Mutational analysis of a minibinder against a prephenate dehydratase domain-containing protein

The starting design was a 66-residue minibinder with an N-terminal loop and two helices, modelled against a prephenate dehydratase domain-containing protein from Nocardiaceae. All structures and binding outcomes here were computed, and none was measured in an assay.

Target sequence: MSTLSSPVIDLALPHTRDGLLRGIATLGPAGTSSEQSARYLSDYLSASWQDCRIDKPVPIDLYPQYEEAAQAVVNGRSSLLLVANAYHAISTFYMDSKLSIVGAYCFDTPQYGIASRSGVLPDGELTIASHPAPIPLINQLLAGTKASAGRVVRMDSTSAAARSAAGGDVDVALTTAPAASLYGLKFVTRTRNIRMLWSVFAAATDERRFGEL

Starting binder sequence: MKGFIIFPPPSVEEVKKVAEEDYEEELEEYEAYKEENPDEEELEEMENNLKFYKKLLKEIDKVLNQ

Co-folded model of the target and the binder:
Amino acid sequence: MSTLSSPVIDLALPHTRDGLLRGIATLGPAGTSSEQSARYLSDYLSASWQDCRIDKPVPIDLYPQYEEAAQAVVNGRSSLLLVANAYHAISTFYMDSKLSIVGAYCFDTPQYGIASRSGVLPDGELTIASHPAPIPLINQLLAGTKASAGRVVRMDSTSAAARSAAGGDVDVALTTAPAASLYGLKFVTRTRNIRMLWSVFAAATDERRFGEL
Amino acid sequence: MKGFIIFPPPSVEEVKKVAEEDYEEELEEYEAYKEENPDEEELEEMENNLKFYKKLLKEIDKVLNQ
Repeated sequence: MSTLSSPVIDLALPHTRDGLLRGIATLGPAGTSSEQSARYLSDYLSASWQDCRIDKPVPIDLYPQYEEAAQAVVNGRSSLLLVANAYHAISTFYMDSKLSIVGAYCFDTPQYGIASRSGVLPDGELTIASHPAPIPLINQLLAGTKASAGRVVRMDSTSAAARSAAGGDVDVALTTAPAASLYGLKFVTRTRNIRMLWSVFAAATDERRFGEL
Repeated sequence: MKGFIIFPPPSVEEVKKVAEEDYEEELEEYEAYKEENPDEEELEEMENNLKFYKKLLKEIDKVLNQ
């Protein structure tokens, strides 16, 4: 955890009349990168933000879609909307007159690697099970090997990818250490993370002046 | 902006570097897509994302230049 106190972007955080943040709305379900990033933001706010009178961590409110999380902020049910910048329609929130961007930060994904049941990386074109997020790492991870990506099978989670490889449905999984361990896979490449940028939005109410109260 | 700070690791300079890299990546994808008989709706979405990154970088520069 860094000890620096300088902001990335100053946030004019919305407050209730009691000075409490109602929650951070983001994409679910539990266990996703969005929830992990929201937990980081919640912990940071609790550690750094005394004017909010935070007696407990800021709650995290999970939604099936970022658009539903945004509505929760527009309607006042949650205070902050957290969106991964990799989300293809993030500009929708930037262009929404009911929302204002109020901050940004980096929060790295977990380490990903390619894992096989046997512990051997097969030669040639591989069928690779993967959640969509780490797919861009495949070429880096296979660089200098005799393997290449043949078909990438999209899975709903890194655990599902690992299970698919363990079951023999694909050649290898692009997955994390916990998922690989759970299904008895062995990493056959180094691991890498993705440095991910995250944007924080709040309801637009006359340029958020809560710091002036 | 008195009274509170968002404090992510890494530093503001590092956040700027990541945002610049993401912008350049989006721009390269956009330019390549334009040359391959693009769908107009997808092209517009990419253009809007580029506008978003430019605004984000301006906000980051304000923090750096205060």

The binder's loop lay against the target's Tyr40, Tyr44 and Cys106. In the first helix, Val15 and Val18 also rested on Cys106, and Glu14 formed a salt bridge with the target's Arg195. In the second helix, Asn49 hydrogen-bonded to the target's Ser91 and His88 backbone, while Phe52 sat against the target's Ile90, Tyr94 and Ile101. Each candidate was made by mutating the incumbent, the best binder so far, and was compared with it.

Pro9Val/Glu59Thr was strongly disfavored by the calculation, which could not place the binder reliably. Pro9 had rested on the target's Tyr40, whereas Glu59 in the second helix had no consistent partner. Proline both stiffens a loop and stacks well on aromatic rings, so its loss was a plausible cause, although the mutations were not separated.

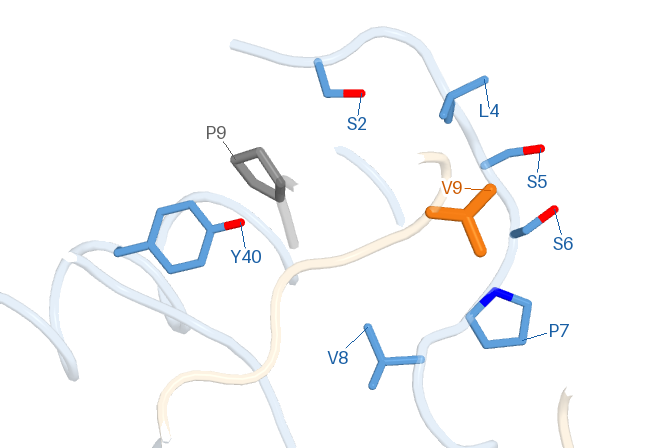
Pro9Val on the earlier pose near the target's Pro7 and Tyr40, with the old side chain gray, the new one orange and target residues blue. In every panel, a dashed line is a polar contact in that particular model; the discussion ignores those that don't recur across predictions.

Ile6Leu/Asn48Met came out behind in the prediction. Ile6 had made a backbone hydrogen bond to the target's Tyr44, but Leu6 only grazed Tyr40. In the second helix, Met48 traded a faint contact with the target's Ser91 for packing on Met95. The binder shifted, bringing Glu59 onto the target's Leu11 and taking Phe7 off Tyr44. The new contacts apparently did not compensate for loosening the loop.

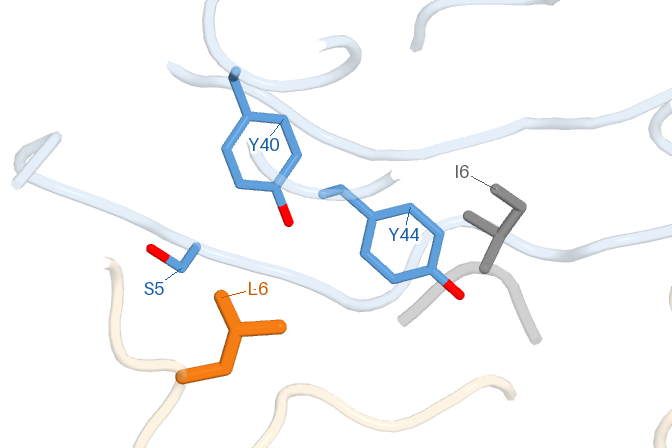
Ile6Leu with the target's Ser5, Tyr40 and Tyr44.

Glu14Asp/Asp22Ala was predicted to diminish binding sharply and left no dependable binding mode. Both positions lay in the first helix, where Glu14 had paired with the target's Arg195 and Asp22 had brushed Leu197. Aspartate keeps the charge but is one carbon shorter and may have fallen short of the arginine. A contribution from Ala22 could not be excluded.

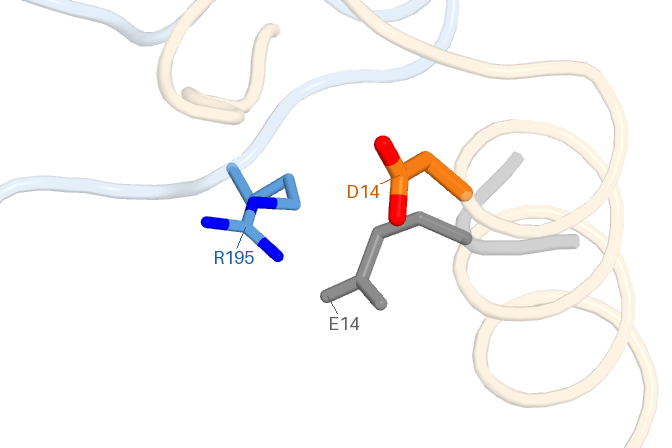
Glu14Asp on the earlier pose beside the target's Arg195.

Pro10Val/Ile60Tyr fell far behind in the prediction, and its placement was uncertain. Pro10 in the loop had packed against the target's Cys106, and Ile60 in the second helix had only skimmed the target's Ile9. Either a branched residue in the loop or a bulky ring on the helix could have been responsible.

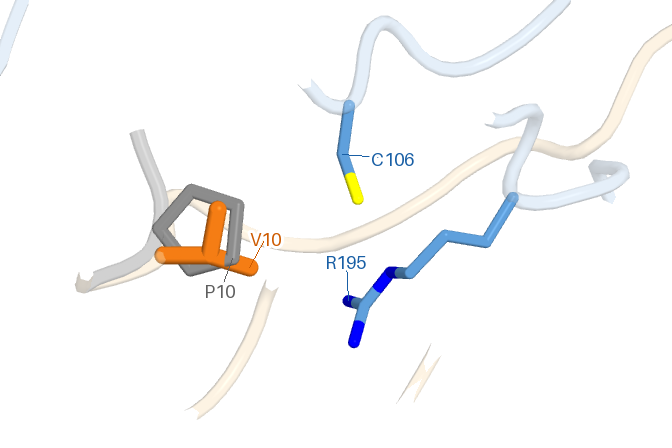
Pro10Val on the earlier pose with the target's Cys106 and Arg195.

The calculation heavily disfavored Ile6Tyr/Leu56Phe, for which no reliable complex emerged. Ile6 had hydrogen-bonded through its backbone to the target's Tyr44. Leu56, in the second helix, had been lightly surrounded by the target's Asn85, Ile101, Ala104, Leu197 and Ser199. Such an enclosure may have left little room for a ring, though Tyr6 might also have disturbed the loop.

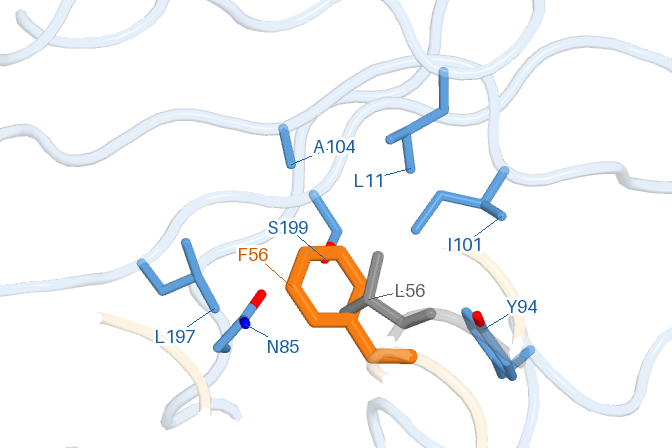
Leu56Phe among the target's Asn85, Ile101, Ala104, Leu197 and Ser199.

Gly3Ala/Phe52Tyr also came out far behind, with no trustworthy position on the target. Gly3 in the loop had made slight contact with the target's Trp49, and Phe52 had packed against Ile90, Tyr94 and Ile101. Alanine restricts backbone shapes open to glycine, while tyrosine brings a hydroxyl to a largely nonpolar patch. This candidate could not distinguish the two effects.

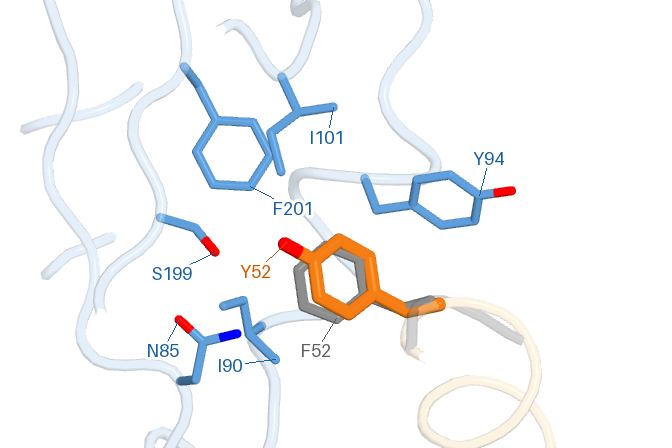
Phe52Tyr on the earlier pose with the target's Ile90, Tyr94, Ile101 and Ser199.

Asn48Tyr was predicted to diminish binding. Like methionine before it, tyrosine gave up the light touch on the target's Ser91 and reached Met95. The contacts did not explain the decline, but both results suggested that covering Met95 with a larger side chain brought no net benefit.

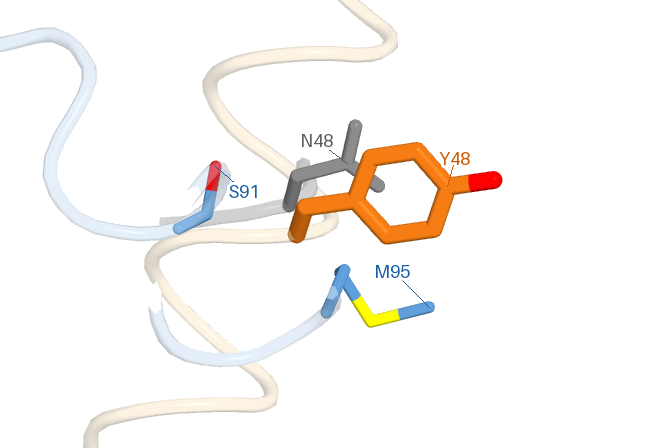
Asn48Tyr beside the target's Ser91 and Met95.

Val18Tyr/Ala19Thr was strongly disfavored, and the model failed to settle on a complex. Val18 had fitted against the target's Cys106 and Arg195, with Ala19 just reaching Leu197. Tyrosine may have been too large for that spot, and threonine is less suited to a helix than alanine, so either could have unseated the first helix.

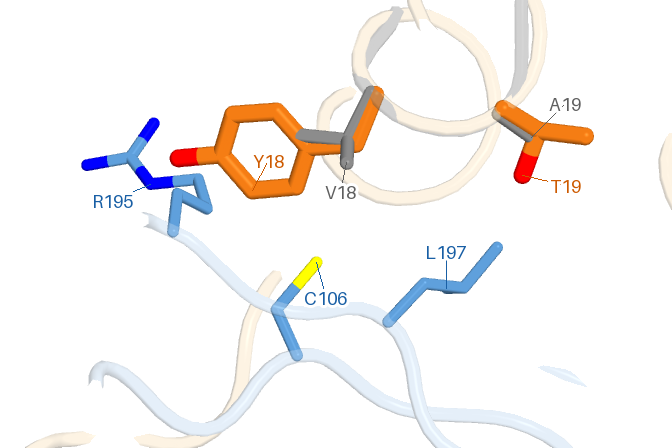
Val18Tyr/Ala19Thr on the earlier pose with the target's Cys106, Arg195 and Leu197.

Glu45Gln/Lys55Val came out ahead in the prediction and became the incumbent. In the second helix, Gln45 kept the glutamate's contact with the target's His88 and added Ala89, while Val55 packed on the target's Tyr94 as lysine had. Neither charged residue had formed a salt bridge with the target, so neutral replacements may have been easier to bury, though neither could be credited alone. The binder also shifted. In its new position, its loop formed backbone hydrogen bonds with a target strand, and Tyr53 bonded to the backbone of the target's Asn85.

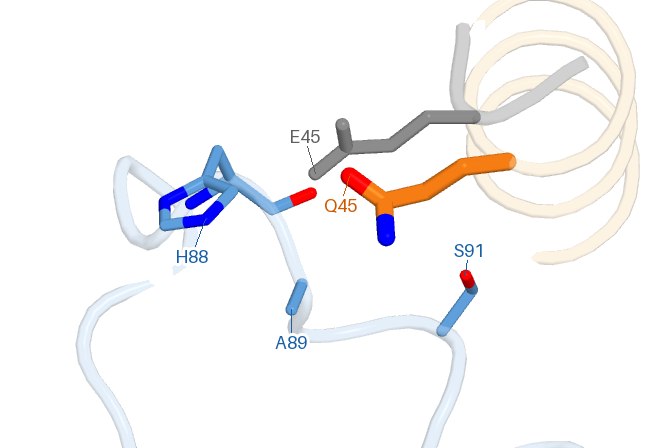
Glu45Gln with the target's His88, Ala89 and Ser91.

Leu56Pro was predicted to diminish binding severely, with no credible placement remaining. Leu56 had lain in light contact with the target's Asn85, Ala104, Leu197 and Ser199. Proline lacks the amide hydrogen that a helix needs and fills the space differently, so it probably distorted the second helix where it faced the target.

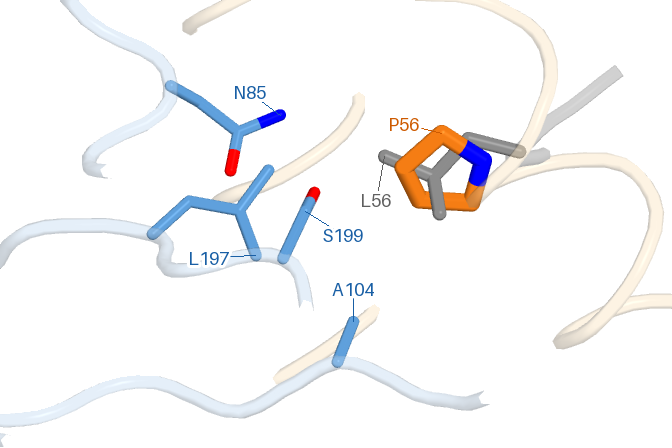
Leu56Pro on the earlier pose near the target's Asn85, Ala104, Leu197 and Ser199.

The calculation disfavored Asp22Glu/Leu64Ile. Glu22 grazed the target's Asn85 and Leu197 just as aspartate had, and position 64, near the binder's C-terminus, had no persistent partner before or after. The binder nevertheless moved, and its Phe4 lost contact with the target's Ala104. The contacts at the mutated positions offered no explanation.

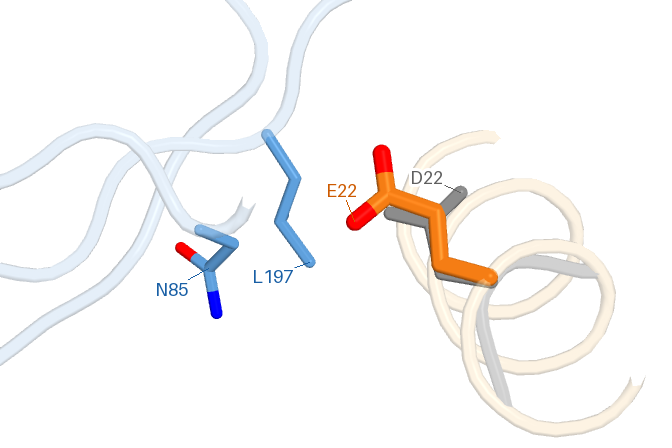
Asp22Glu beside the target's Asn85 and Leu197.

Lys2Ser/Ile5Thr came out behind the incumbent in the prediction. Lys2 had rested on the target's Asp10, while Ile5 had packed on the target's Ile9 and made backbone hydrogen bonds with Val102 and Ala104. Neither replacement held a stable contact. As the binder shifted, its Phe4 left the target's Ile101, Val102 and Gly103, although Pro9 and Val63 reached the target's Pro7 and Ile9, respectively. Threonine can make the same backbone bonds as isoleucine, so the lost side-chain contacts had presumably helped hold the loop against the strand.

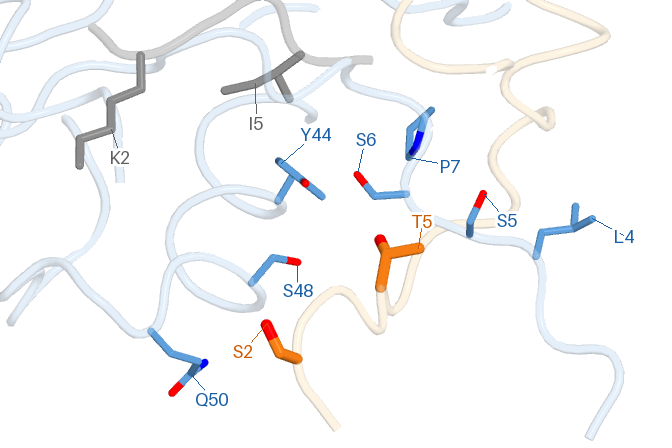
Lys2Ser/Ile5Thr with the target's Pro7, Tyr44, Ser48 and Gln50.

Phe52Tyr on its own left predicted binding essentially unchanged and was not retained. The ring stayed on the target's Ile90 and Tyr94, and exchanged packing on Ile101 and Phe201 for a hydrogen bond to Ser199, apparently an even trade. This cast suspicion on Gly3Ala in the earlier pairing, although the incumbent had changed in between.

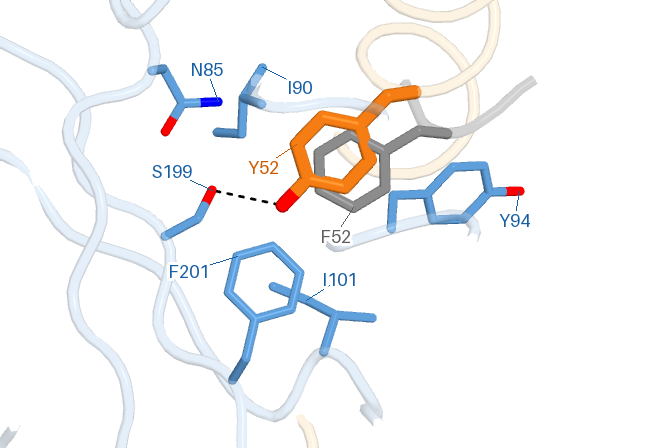
Phe52Tyr with the target's Ile90, Tyr94, Ile101, Ser199 and Phe201.

Pro8Met/Tyr53Glu was disfavored by a wide margin in the calculation. Pro8 had packed on the target's Tyr44 and hydrogen-bonded through its backbone to Tyr40, and Tyr53 had bonded to the backbone of the target's Asn85. Both new residues lacked lasting contacts, and in the shifted complex Ile5 lost its backbone bond to the target's Val102. The loop and the second helix thus each appeared to lose an anchor, with their shares of the cost unresolved.

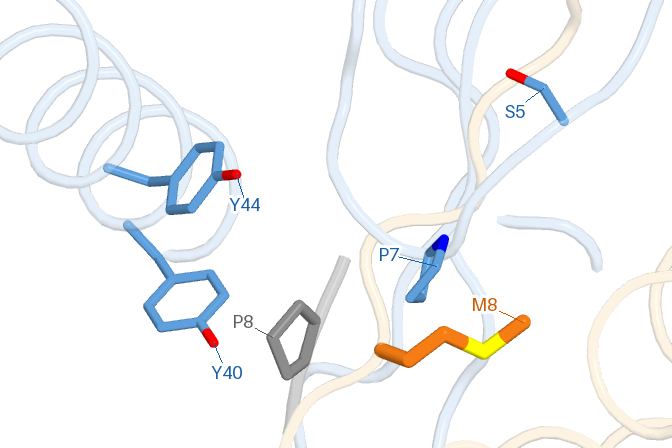
Pro8Met near the target's Pro7, Tyr40 and Tyr44.

With Val18Pro/Asn48Gly, the binder came out far behind in the prediction and could not be docked with confidence. Val18 had packed against the target's Cys106, Arg195 and Leu197, and Asn48 had brushed Ser91 and Met95. Proline and glycine both tend to destabilize helices, and each helix received one, so damage to the fold was a reasonable inference.

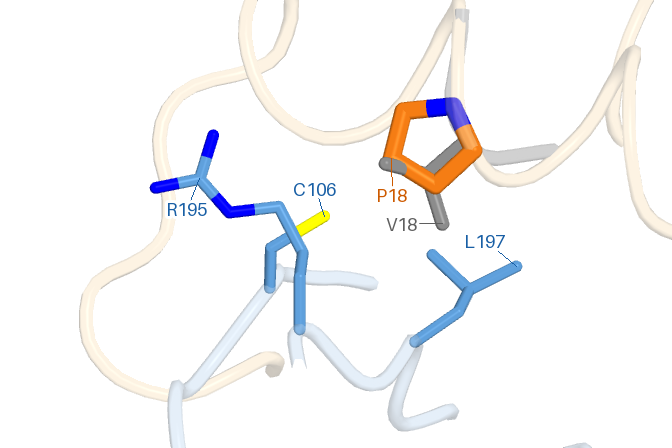
Val18Pro on the earlier pose with the target's Cys106, Arg195 and Leu197.

Pro10Gln was predicted to boost binding and was carried forward in the new incumbent. Glutamine preserved the contact with the target's Cys106. Nearby, Ile6 replaced Phe4 against the target's Ala104, and Glu14 lost its packing on Arg195 while keeping the salt bridge. These exchanges did not clearly explain the gain, though a more flexible, unbranched residue may have let the loop settle better. Proline was evidently dispensable here, despite the earlier result with Pro10Val/Ile60Tyr.

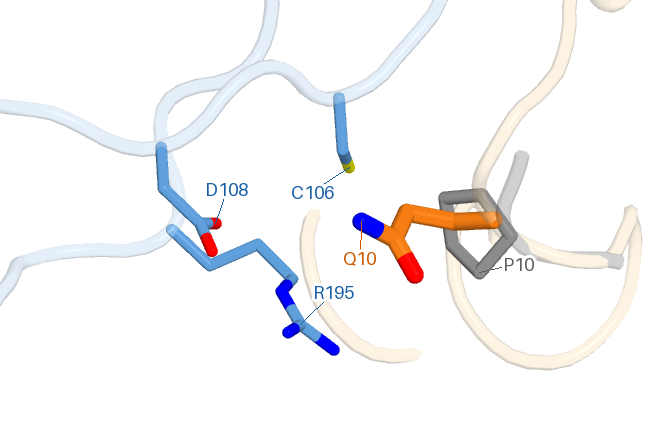
Pro10Gln with the target's Cys106, Asp108 and Arg195.

Asp22Glu alone made no appreciable difference to the prediction, and the incumbent stood. The longer side chain packed on the target's Leu197, which aspartate had only skimmed. The binder's Gln10 also gained a hydrogen bond to the target's Arg195, and Glu14 packed on that arginine again, all without net benefit. Leu64Ile therefore became the likelier cause of the earlier decline, allowing for the different background.

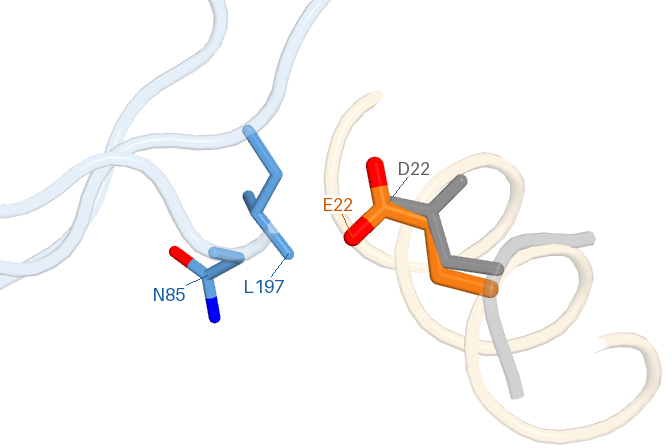
Asp22Glu with the target's Asn85 and Leu197.

Leu56Tyr was strongly disfavored by the calculation and yielded no convincing complex. Leu56 had sat lightly among the target's Asn85, Ile101, Ala104, Leu197 and Ser199. Together with the phenylalanine and proline candidates, this single mutation suggested a confined space that suited a medium-sized, helix-forming aliphatic residue, however slight its contacts looked.

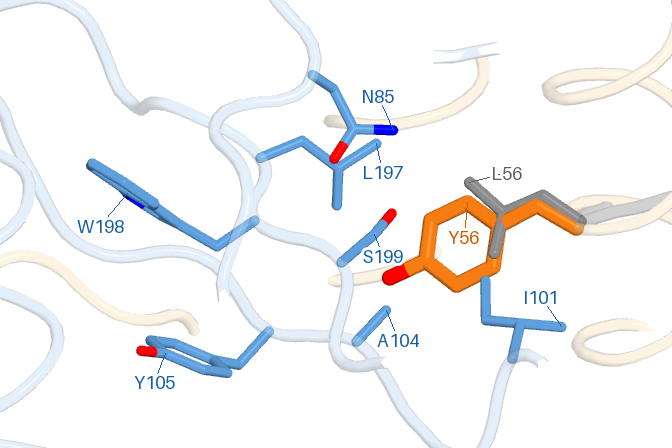
Leu56Tyr on the earlier pose among the target's Asn85, Ile101, Ala104, Leu197 and Ser199.

The best design overall carried Pro10Gln/Glu45Gln/Lys55Val. It came out far ahead of the starting design in the prediction, and its interface was modelled with confidence.

Final binder sequence: MKGFIIFPPQSVEEVKKVAEEDYEEELEEYEAYKEENPDEEELEQMENNLKFYKVLLKEIDKVLNQ

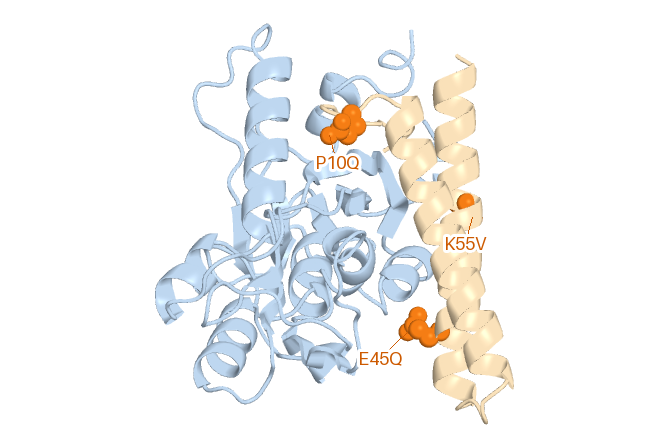
The final complex, with the target pale blue, the binder pale orange and the side chains that differ from the start shown as orange spheres.

Overall, the predictions favored a binder whose loop ran along the target's strand from Ile101 to Cys106. Ile5 and Phe7 supplied backbone hydrogen bonds, and hydrophobic side chains at positions 4 to 7 supplied packing, with Phe7 against the target's Leu41, Tyr44, Tyr105 and Val200. Pro8 and Pro9 covered the target's Tyr44 and Tyr40, while position 10 did better with glutamine than proline. The first helix offered compact valines at 15 and 18 to the target's Cys106 and a full-length glutamate at 14 to Arg195. In the second helix, the favored arrangement was neutral Gln45 and Val55, hydrogen bonding by Asn49 and Tyr53, phenylalanine or tyrosine at 52 against the target's Ile90 and Tyr94, and leucine at 56.

The clearest things to avoid, each disfavored as a single mutation, were tyrosine or proline at binder position 56 and tyrosine at 48. Paired mutations also argued, less directly, against replacing Gly3, Ile5, Ile6, Pro8, Pro9, Val18 or Tyr53, shortening Glu14, or putting helix-breaking residues at the interface. Added contacts with the target's Met95 or Leu197 brought no predicted gain.